Q: The target is a cyclic nucleotide-binding domain-containing protein from Verrucomicrobiota.

Its sequence is: MSSLSSPKLPAQGILEPLGDEDRDILSGYGEFLPVQPGQHLIEEGQQQNSLFFVVSGKFHATAMRGGHKVLLGSIQKGETIGEINLLDPNVASASVTAVEFSQVWRIDGATLESYINEYPRAAAWLLIGVGRTISHRLRAVNEKIAAFYSA

The starting minibinder is: QSPLLEGKSWIIASLSKDSVTLFFEETGEEKTFSANGDGSSEDKEVFEAIAKDENFMFLKLLLFIFSDQ

A: All structures and outcomes here are computed predictions, plausible but not confirmed by measurement.

Q: Binder residue I11, on the first strand, rests against target T62, K69 and L71. What does I11→Y do?

A: It is predicted to boost binding greatly, and this variant becomes the baseline. Tyrosine keeps those neighbors and also reaches target H60, packing against it and forming a hydrogen bond, which probably explains the gain. Elsewhere, binder A13 meets target L71, binder F23 meets target V99, and binder N55 hydrogen-bonds to the backbone of target G66.

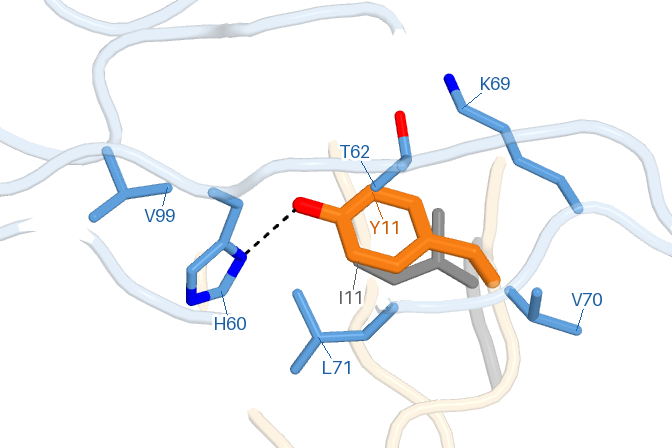
I11→Y beside target H60, T62, K69 and L71, with the old side chain gray, the new one orange and target residues blue. These views use one predicted model apiece and draw its polar contacts as dashes; some don't hold up in repeat predictions, and the text doesn't count them.

Q: In the binder's tail, D68 only grazes target S74 and K144. How does D68→N fare?

A: Predicted binding is essentially unchanged, so the baseline stays. Asparagine brushes K144 alone, and binder Q69 loses a backbone hydrogen bond to that lysine. So loosely engaged, the negative charge seems to contribute little here.

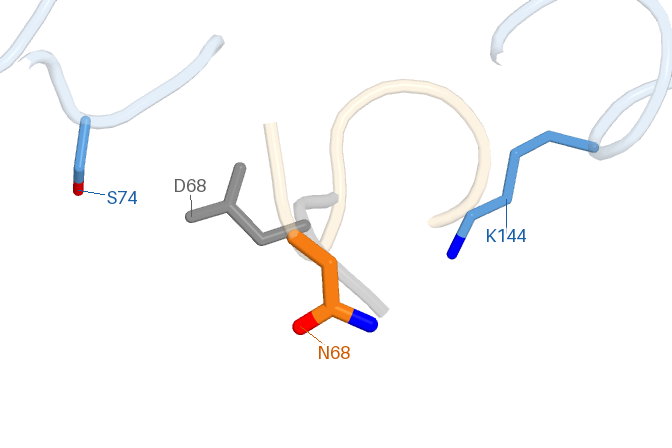
D68→N near target S74 and K144.

Q: L59, in the binder's second helix, lies against target H68. What about L59→T?

A: This variant is predicted to bind far more weakly and is set aside. No reliable bound arrangement emerges, so its contacts are unknown. Threonine is shorter, more polar and less suited to helices than leucine, any of which could matter.

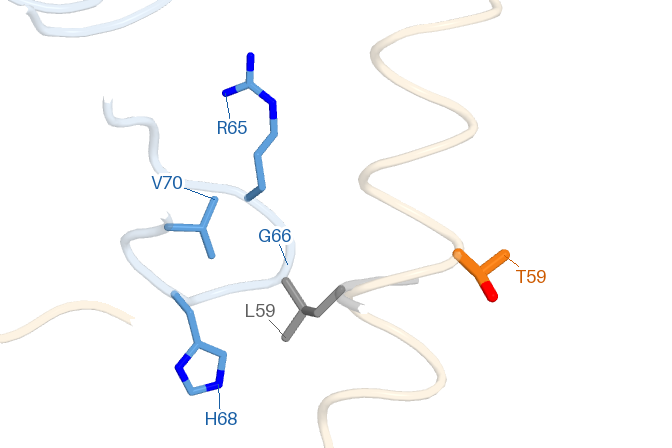
L59→T laid onto the earlier design's pose, near target R65, G66, H68 and V70.

Q: Binder Y11 hydrogen-bonds to target H60 and sits against it, T62, K69 and L71. What happens with Y11→V?

A: The substitution is predicted to diminish binding sharply, so tyrosine stays. Valine still touches T62, K69 and L71 but is apparently too short to reach H60. Binder F23 also loses target V99, and the hydrogen bonds from binder N55 and Q69 to target G66 and K144 disappear.

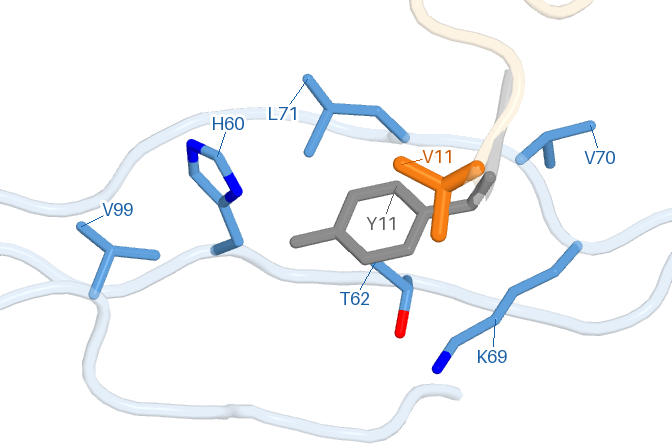
Y11→V among target H60, T62, K69 and L71.

Q: Binder L61, on the second helix, contacts F148 in a target helix. What follows from L61→W?

A: The variant is predicted to bind more tightly and becomes the baseline. Tryptophan has the same partner, and its broad ring may cover F148 more fully. Binder I65 picks up target K144, while binder F64 loses target A147 and binder Q69 loses its backbone hydrogen bond to K144.

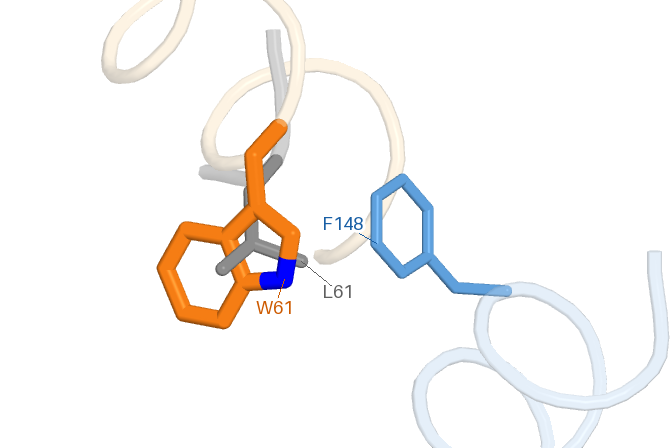
L61→W next to target F148.

Q: Nearby, binder F64 leans on target K144 and F148. How does F64→I compare?

A: It is predicted to bind much more weakly, and F64 is retained. Isoleucine keeps F148 but loses K144. The phenyl ring probably spans both the aromatic neighbor and the lysine's hydrocarbon stem, which a compact, branched side chain struggles to do.

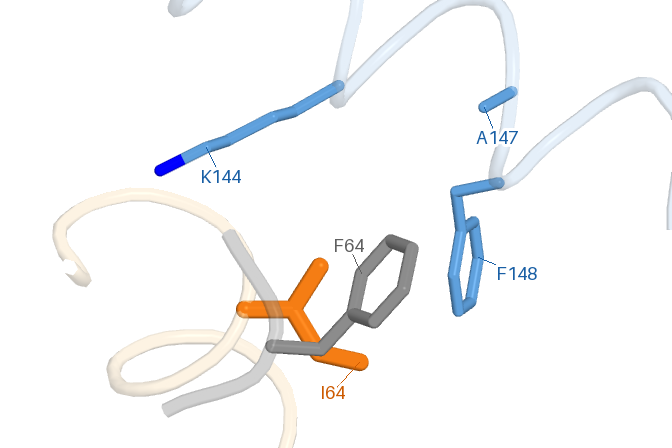
F64→I with target K144, A147 and F148.

Q: L15, on the binder's first strand, has no consistent contact with the target. What does L15→I change?

A: Predicted binding stays about level, and the baseline is kept. Isoleucine makes no lasting contact either, although binder L59 now touches target R65. Exchanging similar hydrophobic residues outside the interface appears to be tolerated.

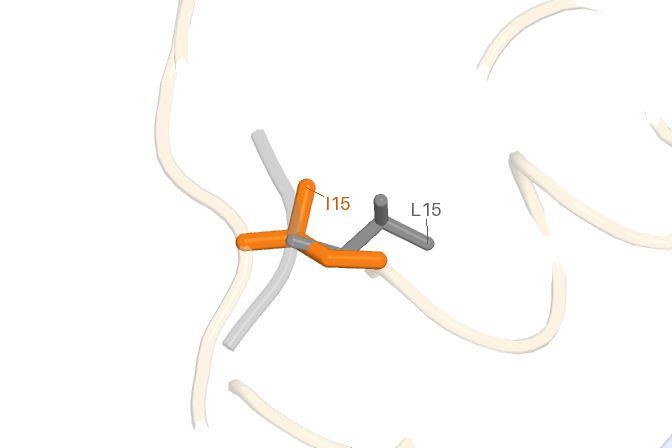
L15→I, with no target residue close enough to be drawn.

Q: Binder A13 touches target L71, while binder L15 has no regular partner. What about A13→V together with L15→I?

A: The pair is predicted to boost binding, and both substitutions enter the baseline. V13 rests on L71, and I15 remains out of contact. Binder D68 gains a salt bridge to target K144, while binder S67 loses its backbone hydrogen bond there. Since L15→I alone makes little difference, valine filling more space against L71 is the likelier cause, though the two could act together.

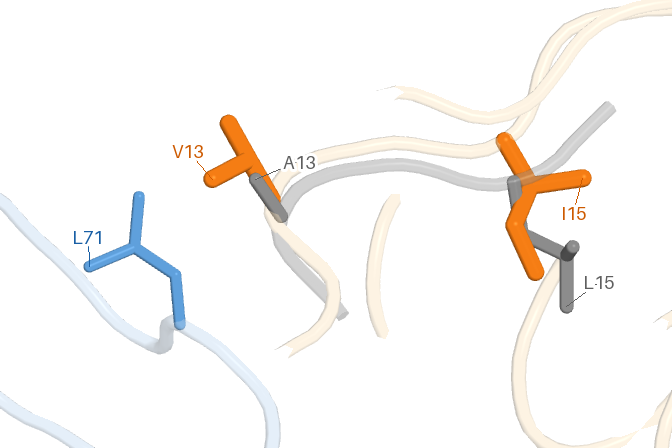
A13→V and L15→I, with target L71.

Q: Returning to binder L59 and its contact with target H68, what is the effect of L59→P?

A: Proline is predicted to diminish binding severely and is not adopted. It has no stable target contact, and binder F56 meets H68 instead. Binder N55 and F58 lose target G66, and binder L62 loses target R65. Proline lacks the backbone hydrogen used in helical hydrogen bonds, so it may distort this stretch.

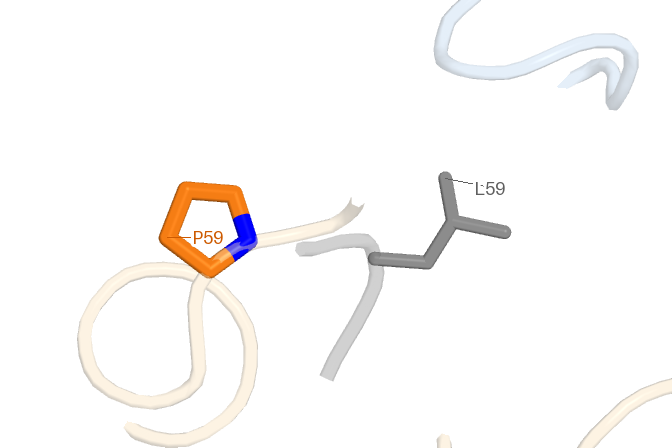
L59→P, with the old binder laid onto the new pose and no target residue near enough to be drawn.

Q: Binder Y11 still engages target H60, T62, K69 and L71. How does Y11→I do on the present baseline?

A: It is predicted to bind more weakly, so Y11 remains. Isoleucine touches target T62, K69, V70 and L71, but gives up both the packing and the hydrogen bond with H60. Binder L59 gains target R65, and binder F58 loses target G66. The added contacts apparently cannot make up for H60.

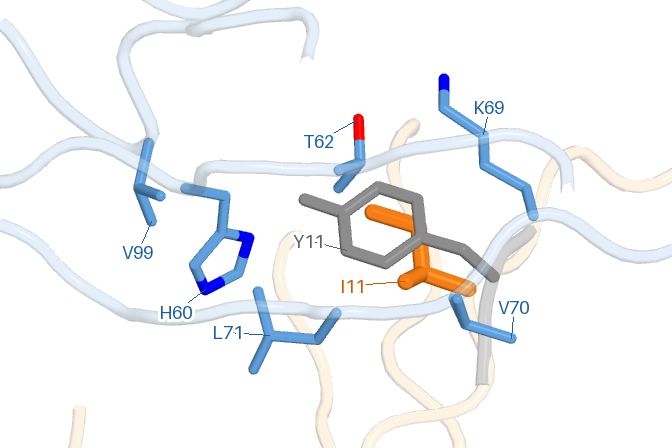
Y11→I beside target H60, T62, K69, V70 and L71.

Q: Binder W61 lies against target F148. What does W61→M bring?

A: There is no appreciable change in predicted binding, and the baseline keeps tryptophan. Methionine also contacts F148. Binder F64 regains target A147, while binder D68 loses its salt bridge to target K144. An aromatic ring thus seems unnecessary; what tryptophan and methionine may share is a longer reach than leucine.

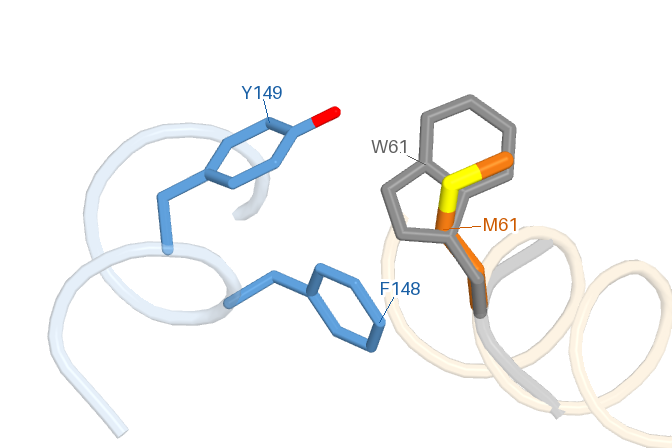
W61→M near target F148 and Y149.

Q: What if Y11→D replaces the binder tyrosine that lies across target H60, T62, K69 and L71?

A: That is predicted to diminish binding greatly, and the baseline stands. The variant cannot be placed on the target with confidence. Although an acid might seem to suit nearby K69, aspartate probably lacks the length and nonpolar surface this patch favors.

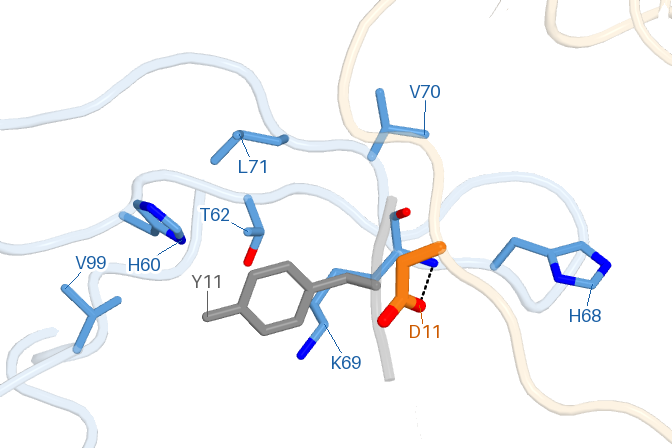
Y11→D among target H60, T62, H68, K69 and L71.

Q: And L59→F, where the binder's leucine meets target H68?

A: With phenylalanine, the design is predicted to bind far more weakly, so leucine stays. The ring touches target G66, H68 and V70, and binder W10 and L63 gain contacts too. However, binder I12, F58 and D68 lose their respective links to target V70, G66 and K144. The contacts alone do not explain so large a drop, though the bulkier ring may shift the fit.

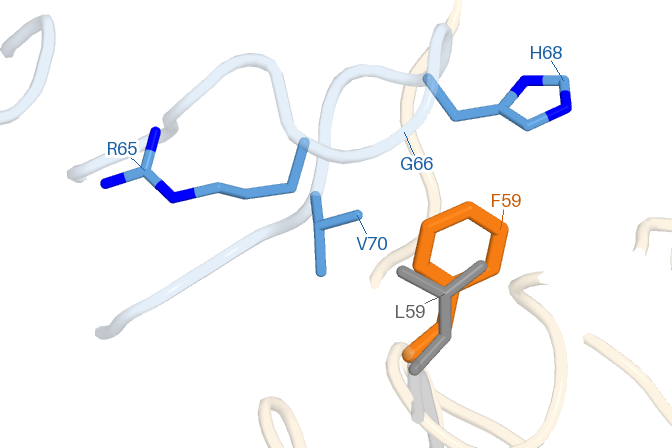
L59→F with target R65, G66, H68 and V70.

Q: Binder L62, also in the second helix, presses against target R65. How does L62→Q turn out?

A: It is predicted to diminish binding strongly and is left out. Glutamine only skims target R65 and L72. Binder L59 gains R65, and binder F64 and S67 gain backbone hydrogen bonds to target K144, while binder D68 loses its salt bridge. Leucine likely supplies nonpolar packing along the arginine's stem that a polar amide replaces poorly.

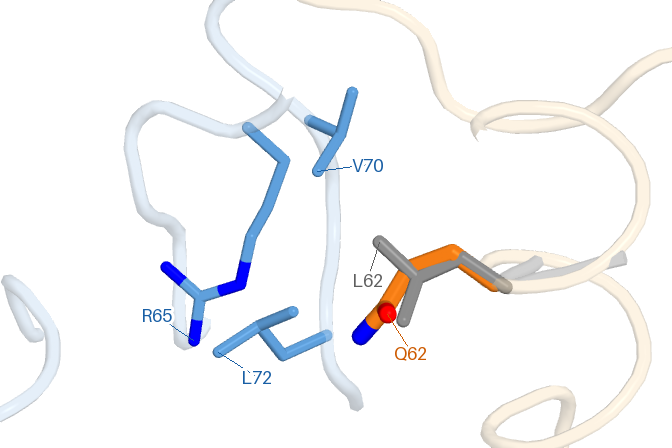
L62→Q near target R65, V70 and L72.

Q: Binder Y11 contacts target H60, T62, K69 and L71, whereas A35, in a binder loop, has no persistent target contact. What do Y11→I and A35→K do together?

A: This variant is predicted to bind more weakly, and neither substitution is kept. I11 again adds target V70 and loses H60, binder L59 gains target R65, and K35 finds no regular partner. The result resembles Y11→I alone, suggesting that losing tyrosine is responsible.

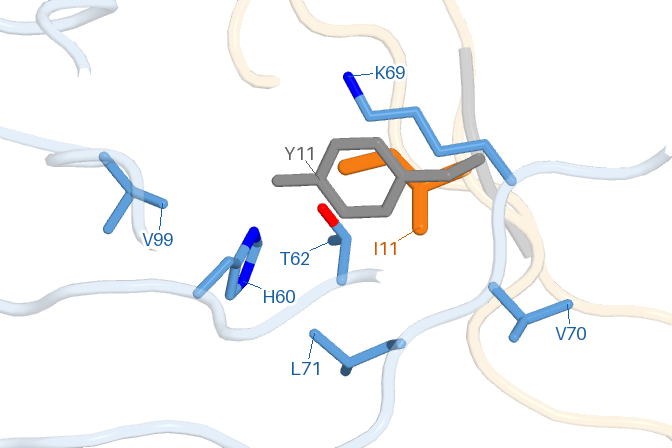
Y11→I with target H60, T62, K69, V70 and L71.

Q: L63, on the binder's second helix, lightly brushes target V70 and L71. What comes of L63→W?

A: Tryptophan here is predicted to diminish binding steeply, so the baseline is unchanged. There is no dependable bound structure from which to read contacts. One possibility is that the large ring has no room between the binder helix and the target strand.

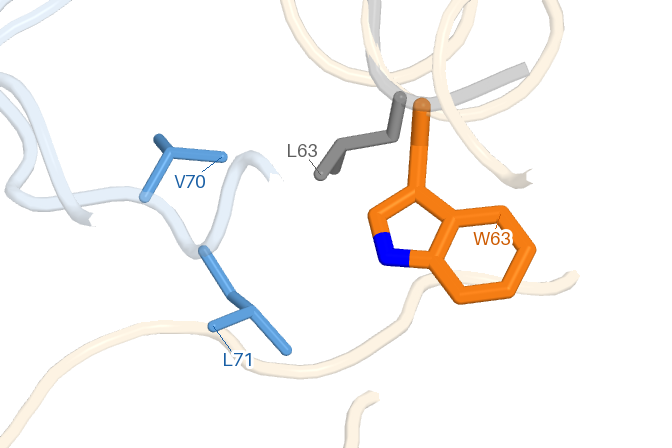
L63→W beside target V70 and L71.

Q: Which design comes out best overall?

A: The one carrying I11→Y, A13→V, L15→I and L61→W. It is predicted to bind far more tightly than the start, and its interface is modelled with confidence.

Its sequence is: QSPLLEGKSWYIVSISKDSVTLFFEETGEEKTFSANGDGSSEDKEVFEAIAKDENFMFLKWLLFIFSDQ

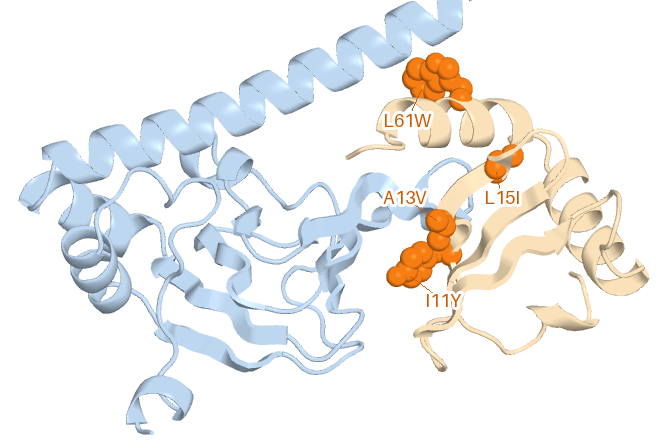
The whole final complex, with the target pale blue, the binder pale orange and side chains that differ from the start as orange spheres.

Q: What does this target want from a binder?

A: The predictions favor a strand that pairs with the target's own, through backbone hydrogen bonds from binder I12 to target K69 and L71. On either side, they favor tyrosine at binder position 11, reaching target H60, and probably valine at 13, against L71. Around these, binder F23 meets target H60 and V99, and binder E25, D53 and N55 make polar links to target K69, H68 and G66, though no variant tests those positions.

Along the binder's second helix, they favor leucines at 59 and 62 against target H68 and R65, a long hydrophobic residue such as tryptophan or methionine at 61 against target F148, and phenylalanine at 64 across target K144 and F148. Binder positions 15 and 68 tolerate conservative substitutions.

The changes to avoid in the binder are shorter or acidic residues at 11, threonine, proline or phenylalanine at 59, glutamine at 62, tryptophan at 63 and isoleucine at 64. Added size is predicted to help at 11 and 61 but to hurt at 59 and 63, so each side chain needs to match the space in front of it.